# Swapping loop residues in a nanobody against acyl carrier protein

The target is acyl carrier protein from Bacillota.

Target sequence: MSKVSETVFKCHTKLMKERGIERESCAELEVRRANGIDSLGIVNLILDIEEELNIDMDEYLPSIRKCKTIGEIVNIIENACA

Starting nanobody, numbered sequentially rather than by an antibody scheme: EVQLVESGGGLVQAGGSLRLSCAASGRRFSRYSMGWFRQAPGKERTFVARIYPLFGITYYADSVKGRFTISRDNAKNTVYLQMNSLKPEDTAIYYCAAARGPLRVDDFSYWGQGTQVTVSS

Predicted starting complex, target first:
């Protein structure tokens, strides 16, 4: 498991817990309100990931908006870090 | 650290429009929540509008919804407040404010000096 995937899953699990959802994140989870990711949730998630990885994801925000699963977000960020 | 300077205030007749600007200095403007607050004479400062980082999510006080629009231009490090259908009760000093991210909603740490808006009837 890459540092990126660990960080994304950790940040998403934290976001879900803050919203009363007791679930561990994984690549198969969908980017949906039921998984803690509404319009504000995605902003919080991205900011937490940027802080943890010390990266700037501006170039990749349009691609991240199109992601349907957490695994897709991981892939985009892994490519940004390469 | 962010420094904020408002401009665009003035005297306008009821029903008119004004556009306020807030020039921000400092690093990573694009990652700050930005907001507008206002203070009428003898009253406490009240919330007007905010815009979150990244995806343009906005929130408005009920008293201005439909009339005011907050926007941002990250390339120019500037936040705007378009004020339409102005009413005398909109008369106030308008302050630009900034907070780091949406993690602390309603916790603005940086403030401008303010710009006066006066709406005559």
């Amino acid at each position: 498991m890459s540092k990126v995937s660990e960080t994304v899953f950790k940040c998403h699990t934290k976001l879900m817990k803050e919203r009363g959802i007791e679930r561990e994140s994984c690549a198969e989870l969908e980017v949906r309100r039921a998984n803690g990711i509404d319009s504000l949730g995605i902003v919080n998630l991205i900011l937490d990931i940027e802080e943890e990885l010390n990266i700037d994801m501006d170039e990749y925000l349009p691609s991240i908006r199109k992601c349907k699963t957490i695994g897709e977000i991981v892939n985009i960020i892994e490519n940004a870090c390469a | 650290e962010v420094q904020l300077v408002e401009s665009g205030g003035g005297l306008v007749q009821a029903g008119g429009s004004l556009r306020l600007s807030c020039a921000a200095s400092g690093r990573r403007f694009s990652r700050y929540s930005m907001g507008w607050f206002r203070q009428a004479p003898g009253k406490e400062r009240t919330f007007v509008a905010r815009i979150y980082p990244l995806f343009g999510i906005t929130y408005y006080a009920d008293s201005v919804k439909g009339r005011f629009t907050i926007s941002r231009d990250n390339a120019k490090n500037t936040v705007y407040l378009q004020m339409n259908s102005l009413k005398p009760e909109d008369t106030a000093i308008y302050y630009c404010a900034a907070a780091r991210g949406p993690l602390r909603v309603d916790d603005f740490s940086y403030w401008g000096q303010g710009t006066q808006v006066t709406v005559s009837s």

All structures and changes in binding described here are computed predictions, not laboratory measurements.

## R28H, S30G, F55S and G101N

The binder mutant carrying R28H, S30G, F55S and G101N ranks far lower than the starting design. Originally, R28 in the binder's CDR1 loop forms a salt bridge with target E50, while F55 in CDR2 lies against target I42, V43, I46, L61 and R65. Serine is probably too small and polar for that mostly greasy patch, and histidine is usually uncharged. The mutant cannot be placed reliably on the target, however, so these explanations are inferences from the old contacts.

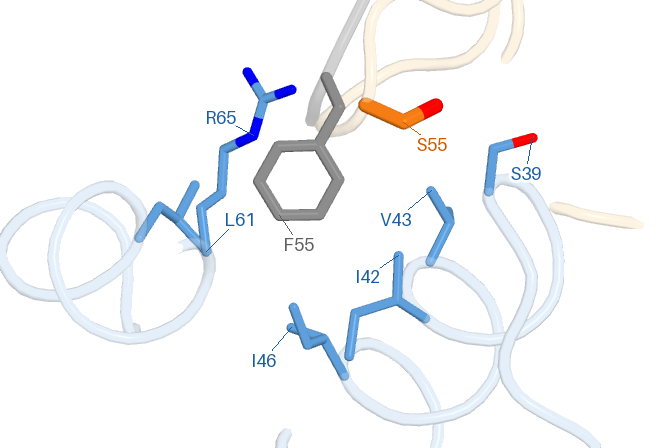
F55S overlaid on the earlier pose near target I42, V43, I46, L61 and R65, with the old side chain gray, the new one orange and target residues blue. Each close-up shows one of several predicted models, with close polar atoms joined by dashes; the discussion ignores those that don't recur across predictions.

## R31D and Y52W

Together, R31D and Y52W are expected to reduce affinity sharply. Binder R31 normally forms salt bridges with an acidic cluster, target E50, D56 and D58, and binder Y52 rests on target L40. No dependable complex emerges for the mutant. Repulsion between the new aspartate and the cluster is a likely cause, though the bulkier tryptophan may contribute.

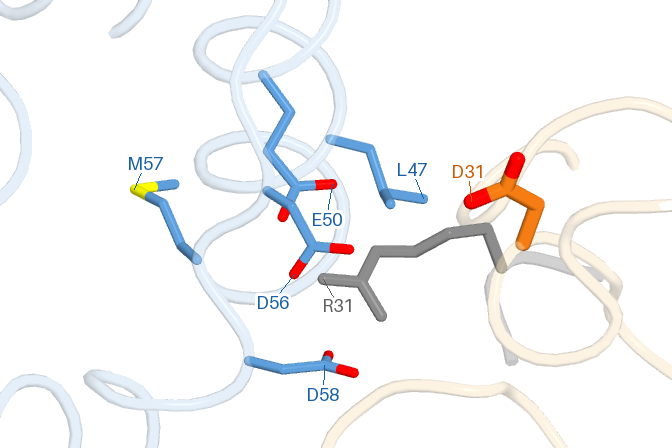
R31D overlaid on the earlier pose, beside target E50, D56 and D58.

## R31S, L54F, F55Q and R100H

With R31S, L54F, F55Q and R100H, predicted binding is much weaker. The new contacts are uncertain, but serine cannot replace the charge of binder R31, and glutamine is far more polar than F55. Binder L54 originally sits against target V43, I46, L47 and L61, while binder R100 has no steady partner. A poor result for the group does not show that each swap is harmful.

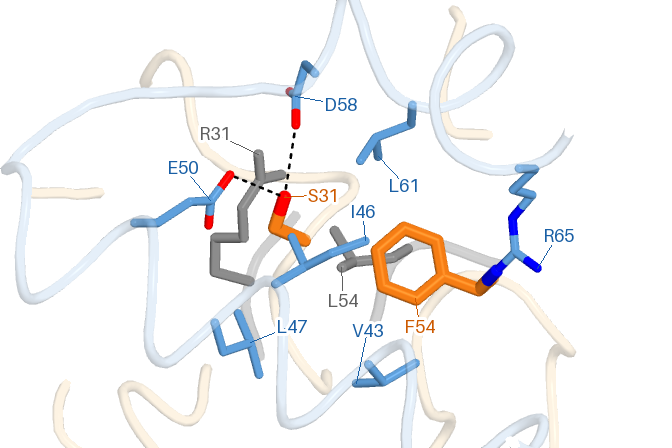
L54F and R31S with target V43, I46, L47, E50, D58 and L61.

## R28S, Y52W, I57H and R100H

Combining R28S, Y52W, I57H and R100H gives a mutant that ranks far lower, with no trustworthy placement. Serine removes the charge that pairs with target E50. Binder Y52 and I57 both cover target L40, with I57 also reaching target S39, so a larger ring and a more polar neighbor could spoil a shared fit.

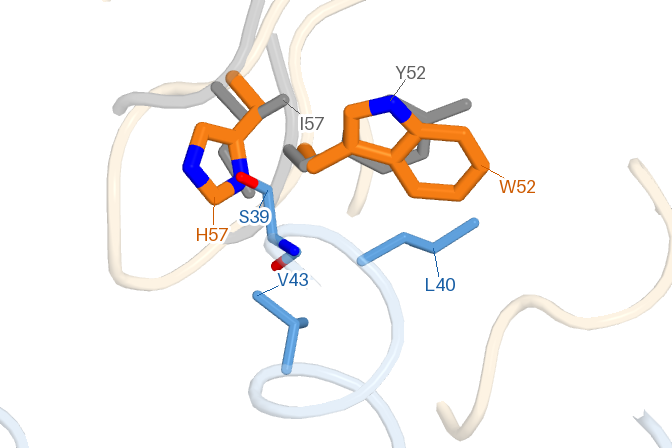
I57H and Y52W beside target S39, L40 and V43.

## Y52A, P53V, L54Y and R100I

Predicted affinity falls steeply with Y52A, P53V, L54Y and R100I. These swaps rewrite a run of CDR2 that covers target L40, V43 and nearby nonpolar residues. Alanine takes away a ring, valine removes proline's backbone constraint, and tyrosine brings a hydroxyl to a greasy surface. Any of these could matter, and the modelled complex is too uncertain to separate them.

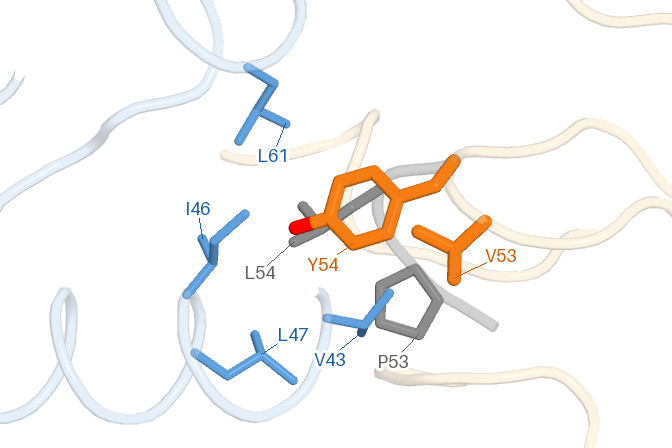
L54Y and P53V with target V43, I46, L47 and L61.

## P53I and R100Y

The pair P53I and R100Y ranks far below the starting design, and its position on the target is unresolved. Binder P53 originally touches target V43, whereas binder R100 makes no consistent contact. Isoleucine is also nonpolar, so the loss may concern the shape proline gives the loop. An indirect effect of R100Y on CDR3 remains possible.

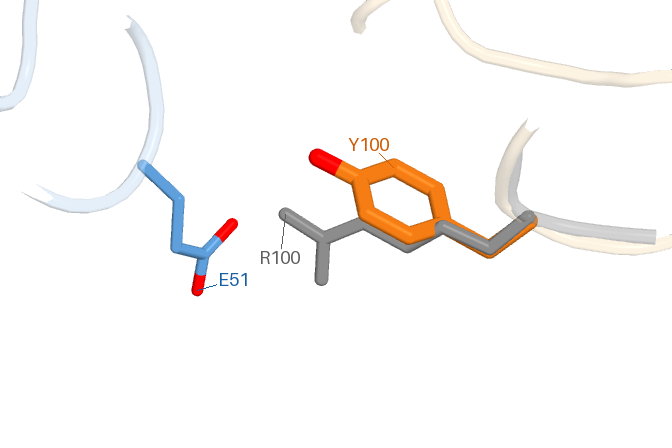
R100Y overlaid on the earlier pose, near target E51.

## S30N and F55E

Introducing S30N and F55E is expected to reduce affinity. Binder N30 gains a hydrogen bond to target D58, and binder E55 forms a salt bridge with target R65 while still touching I42 and V43. But position 55 loses target I46 and L61, and binder L54 loses target L47. The new polar contacts apparently do not repay the lost nonpolar packing, so the starting design remains the best design so far.

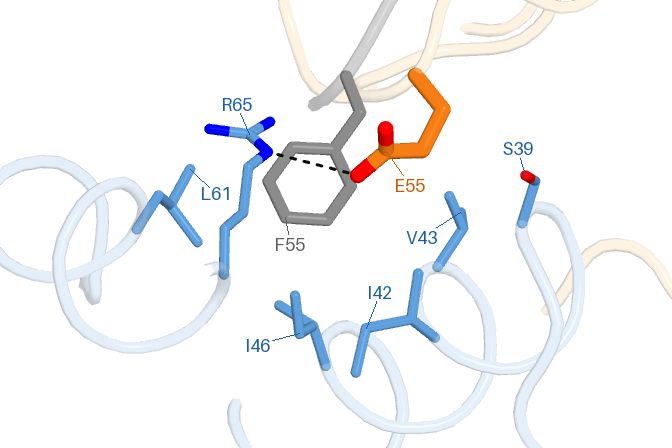
F55E among target I42, V43, I46, L61 and R65.

## M34V, L54F, P102V and D107E

The mutant with M34V, L54F, P102V and D107E ranks higher and becomes the best design so far, with all four swaps carried forward. Binder F54 meets target V43, I46, L47 and L61, as leucine does, but its ring may fill the patch better. Binder V102 gives up proline's contact with target L47, adds target L40 and V43, and stays against target N44, now with a backbone hydrogen bond. Binder positions 34 and 107 lack steady contacts before and after, making L54F and P102V the likelier contributors, though neither is isolated.

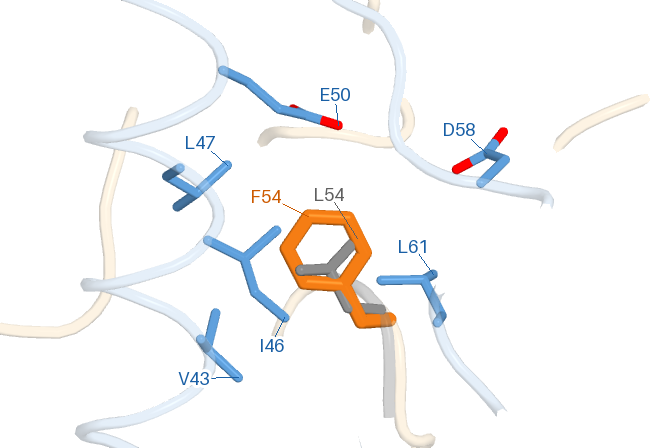
L54F against target V43, I46, L47 and L61.

## P53N, I57F, V102I and L103Y

Adding P53N, I57F, V102I and L103Y makes predicted binding much weaker than for the best design so far. The replaced binder residues lie along target S39, L40, V43 and N44, with binder L103 only grazing N44. Three larger side chains might crowd this surface, and losing proline might loosen CDR2, but there is no reliable mutant complex to confirm either idea.

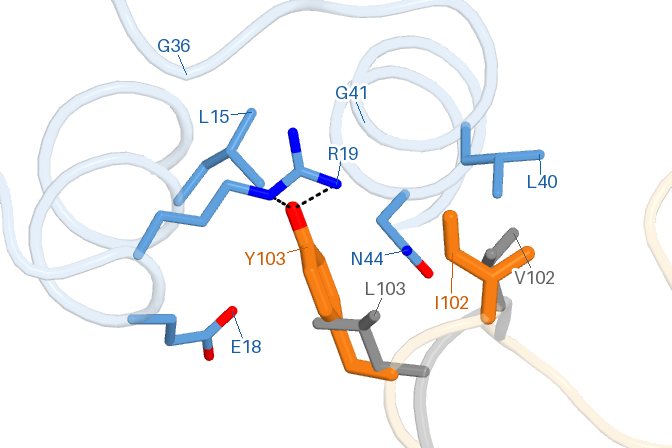
V102I and L103Y near target E18, R19, L40 and N44.

## R28L, Y52H, P53K and V102A

The set R28L, Y52H, P53K and V102A ranks far lower and yields no convincing arrangement of the two proteins. Leucine cannot keep the salt bridge to target E50. Histidine and alanine offer less nonpolar surface to target L40, and lysine puts a charge where proline meets target V43. Several losses may therefore add up.

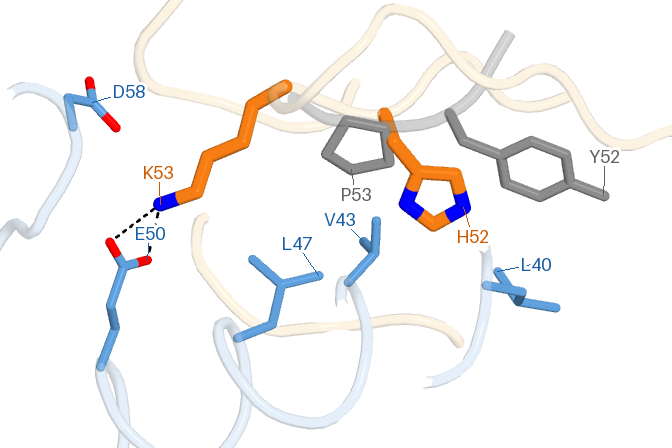
P53K and Y52H with target L40, V43, L47, E50 and D58.

## A99T, G101D, L103D and S109D

Predicted binding is essentially unchanged by A99T, G101D, L103D and S109D, and the mutant is not kept. Binder D103 replaces a glancing contact with a hydrogen bond to target N44 and a salt bridge to target R19, but sits near the like-charged target E18. Binder position 101 loses its faint contact with target N44 and L47, while 99 and 109 remain without steady partners. Gains and costs may cancel.

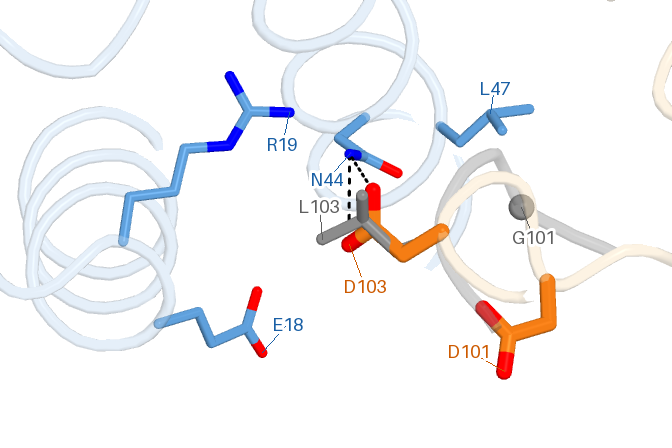
L103D and G101D near target E18, R19, N44 and L47.

## R31H and F55Q

Swapping in R31H and F55Q is expected to reduce affinity greatly, and leaves the binder's placement in doubt. In the best design so far, binder R31 lies along target L47 and pairs with target E50, D56 and D58. Histidine is shorter and mostly neutral, so it probably cannot do this job. Glutamine also seems ill suited to the nonpolar surface under binder F55.

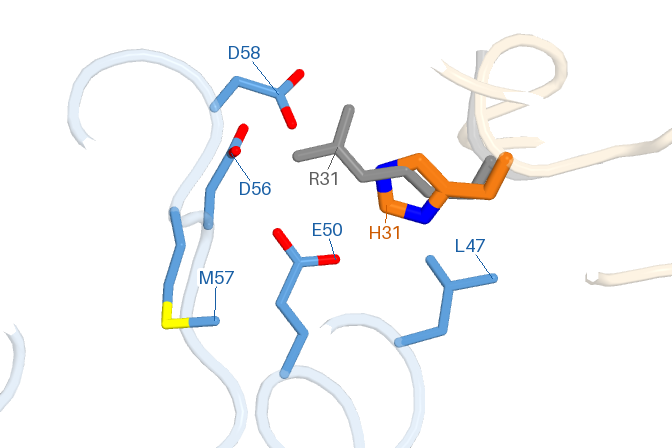
R31H beside target L47, E50, D56 and D58.

## L103D and V105L

L103D with V105L is expected to enhance affinity, and both swaps join the best design so far. Neither new residue contacts the target steadily, so the earlier D103 salt bridge does not recur. Instead, binder R104, which lies between them, gains a salt bridge with target E18 and settles against target N44, despite approaching the positive target K14. The swaps may act indirectly, by changing how the loop presents this arginine.

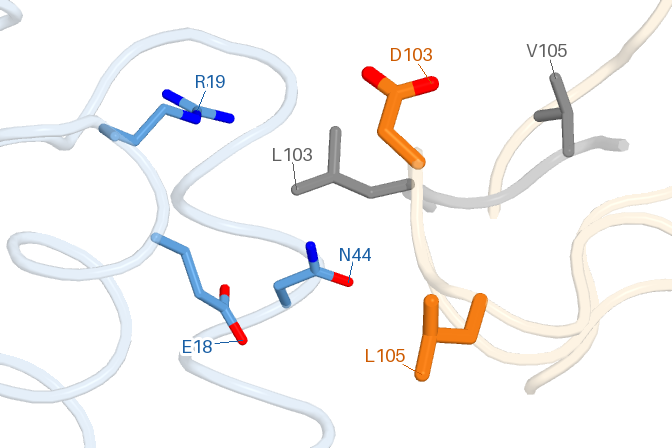
L103D and V105L with target E18, R19 and N44.

## G101D and R104G

The mutant bearing G101D and R104G ranks lower and is set aside. Binder R104 has salt bridges to target E18 and D48 and leans on target N44, whereas glycine keeps none of these contacts. Binder position 101 loses only a light touch on target N44 and L47. Since G101D also appears in the earlier neutral mutant, losing the arginine is the more plausible cause.

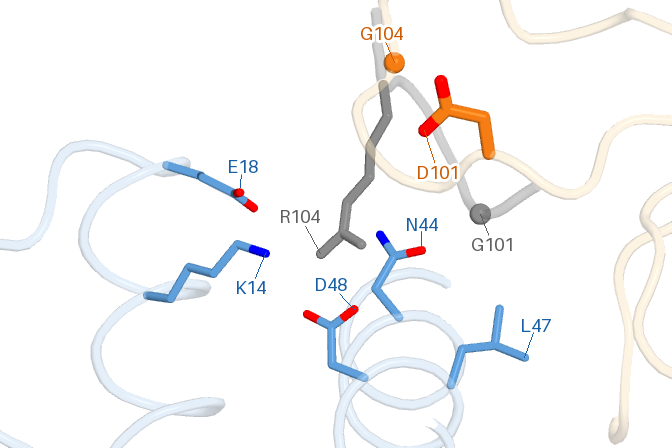
R104G and G101D among target K14, E18, N44, L47 and D48.

## F54L and I57F

With F54L and I57F, predicted binding is weaker. The restored binder L54 touches the same target residues as phenylalanine, and binder F57 keeps target S39 and L40 while adding V43. The contacts alone do not explain the drop. It fits a preference for phenylalanine at 54, but a poorly fitting ring at 57 could equally account for it.

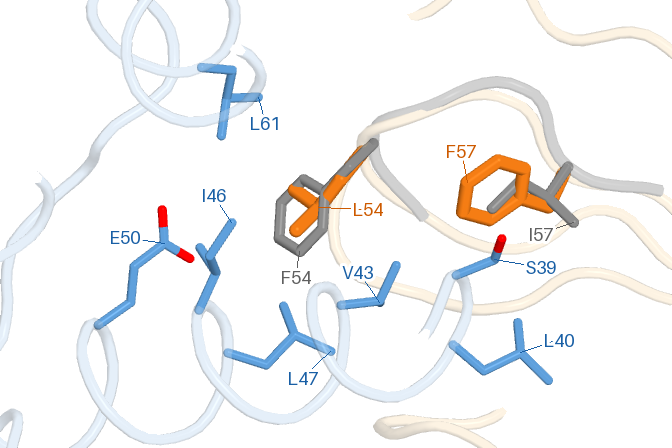
F54L and I57F with target S39, L40, V43, I46, L47 and L61.

## R28N, Y52G, F55W and R100D

The combination R28N, Y52G, F55W and R100D ranks far lower, and its contacts cannot be read with confidence. Asparagine gives up the charge facing target E50, and glycine removes the ring covering target L40. Tryptophan may be too bulky for the site beside target I42, I46, L61 and R65. The charge reversal at binder position 100 could also be unfavorable near this acidic surface.

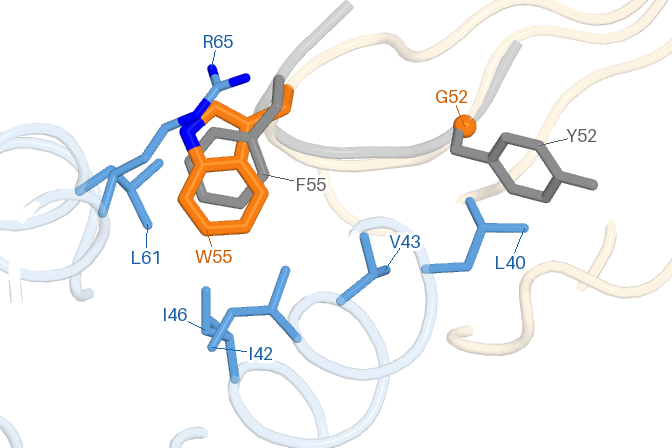
F55W and Y52G overlaid on the earlier pose, near target L40, I42, I46, L61 and R65.

## F55M and G101E

With F55M and G101E, predicted binding is stronger, and both swaps are carried forward. Binder M55 keeps target I42 and R65 and picks up V43, while letting go of I46 and L61. Binder E101 rests against target L47, which glycine only brushes. Elsewhere, binder R28 gains a salt bridge to target D56, and binder V102 reaches target L47. Flexible, nonpolar methionine may let the loops settle better, and glutamate's carbon chain may add packing, but their shares cannot be separated.

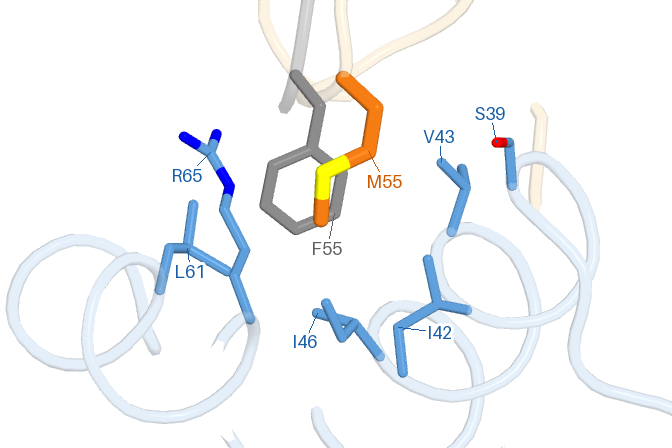
F55M among target I42, V43, I46, L61 and R65.

## I57V and R104P

Making I57V and R104P gives a mutant that ranks far below the best design so far, with no well-defined docking. Proline cannot reproduce the salt bridges from binder R104 to target E18 and D48, and it may distort CDR3. Valine is shorter than isoleucine and may cover target S39 and L40 less fully.

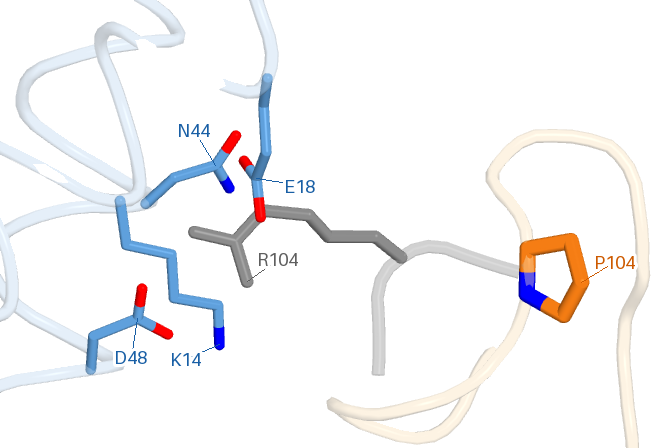
R104P overlaid on the earlier pose, beside target K14, E18, N44 and D48.

## The overall best design

The best design carries M34V, L54F, F55M, G101E, P102V, L103D, V105L and D107E. It ranks far higher than the starting nanobody, and its interface is predicted with confidence.

Final sequence: EVQLVESGGGLVQAGGSLRLSCAASGRRFSRYSVGWFRQAPGKERTFVARIYPFMGITYYADSVKGRFTISRDNAKNTVYLQMNSLKPEDTAIYYCAAAREVDRLDEFSYWGQGTQVTVSS

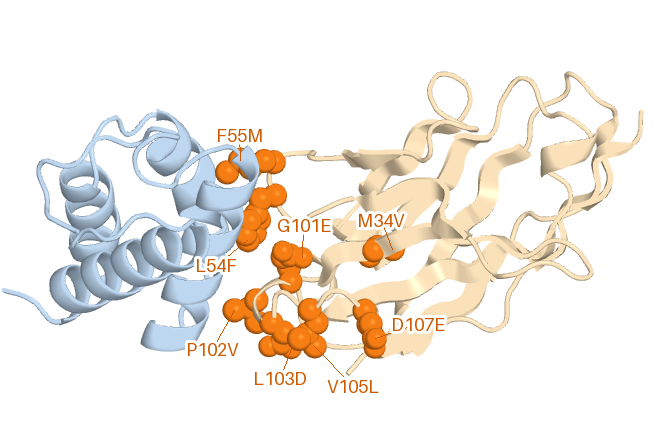
The whole final complex, with the target pale blue, the binder pale orange and side chains that differ from the start shown as orange spheres.

## What this target wants from a binder

The predictions favor a nonpolar center flanked by arginines. Because every mutant combines swaps, the preferences at individual positions are inferences.

At the center, CDR2 covers the target's helical surface around L40, I42, V43, I46, L47 and L61. The favored binder residues are tyrosine at 52, proline at 53, phenylalanine at 54, a flexible nonpolar methionine at 55 and isoleucine at 57. In CDR3, binder E101 and V102 extend the packing over target L47.

At the edges, long, positively charged side chains suit the target's acidic residues. Binder R28 and R31 pair with target E50 and D56, and R31 also reaches target D58. Binder R104 pairs with target E18 and D48, perhaps positioned by its neighbors D103 and L105. In the final complex, binder R100 also forms a salt bridge with target E51.

The predictions disfavor designs that remove these arginines, replace binder Y52 or P53, or put a polar or charged side chain at binder position 55. They also give no support to rings at binder position 57, or to trading central nonpolar packing for an extra salt bridge.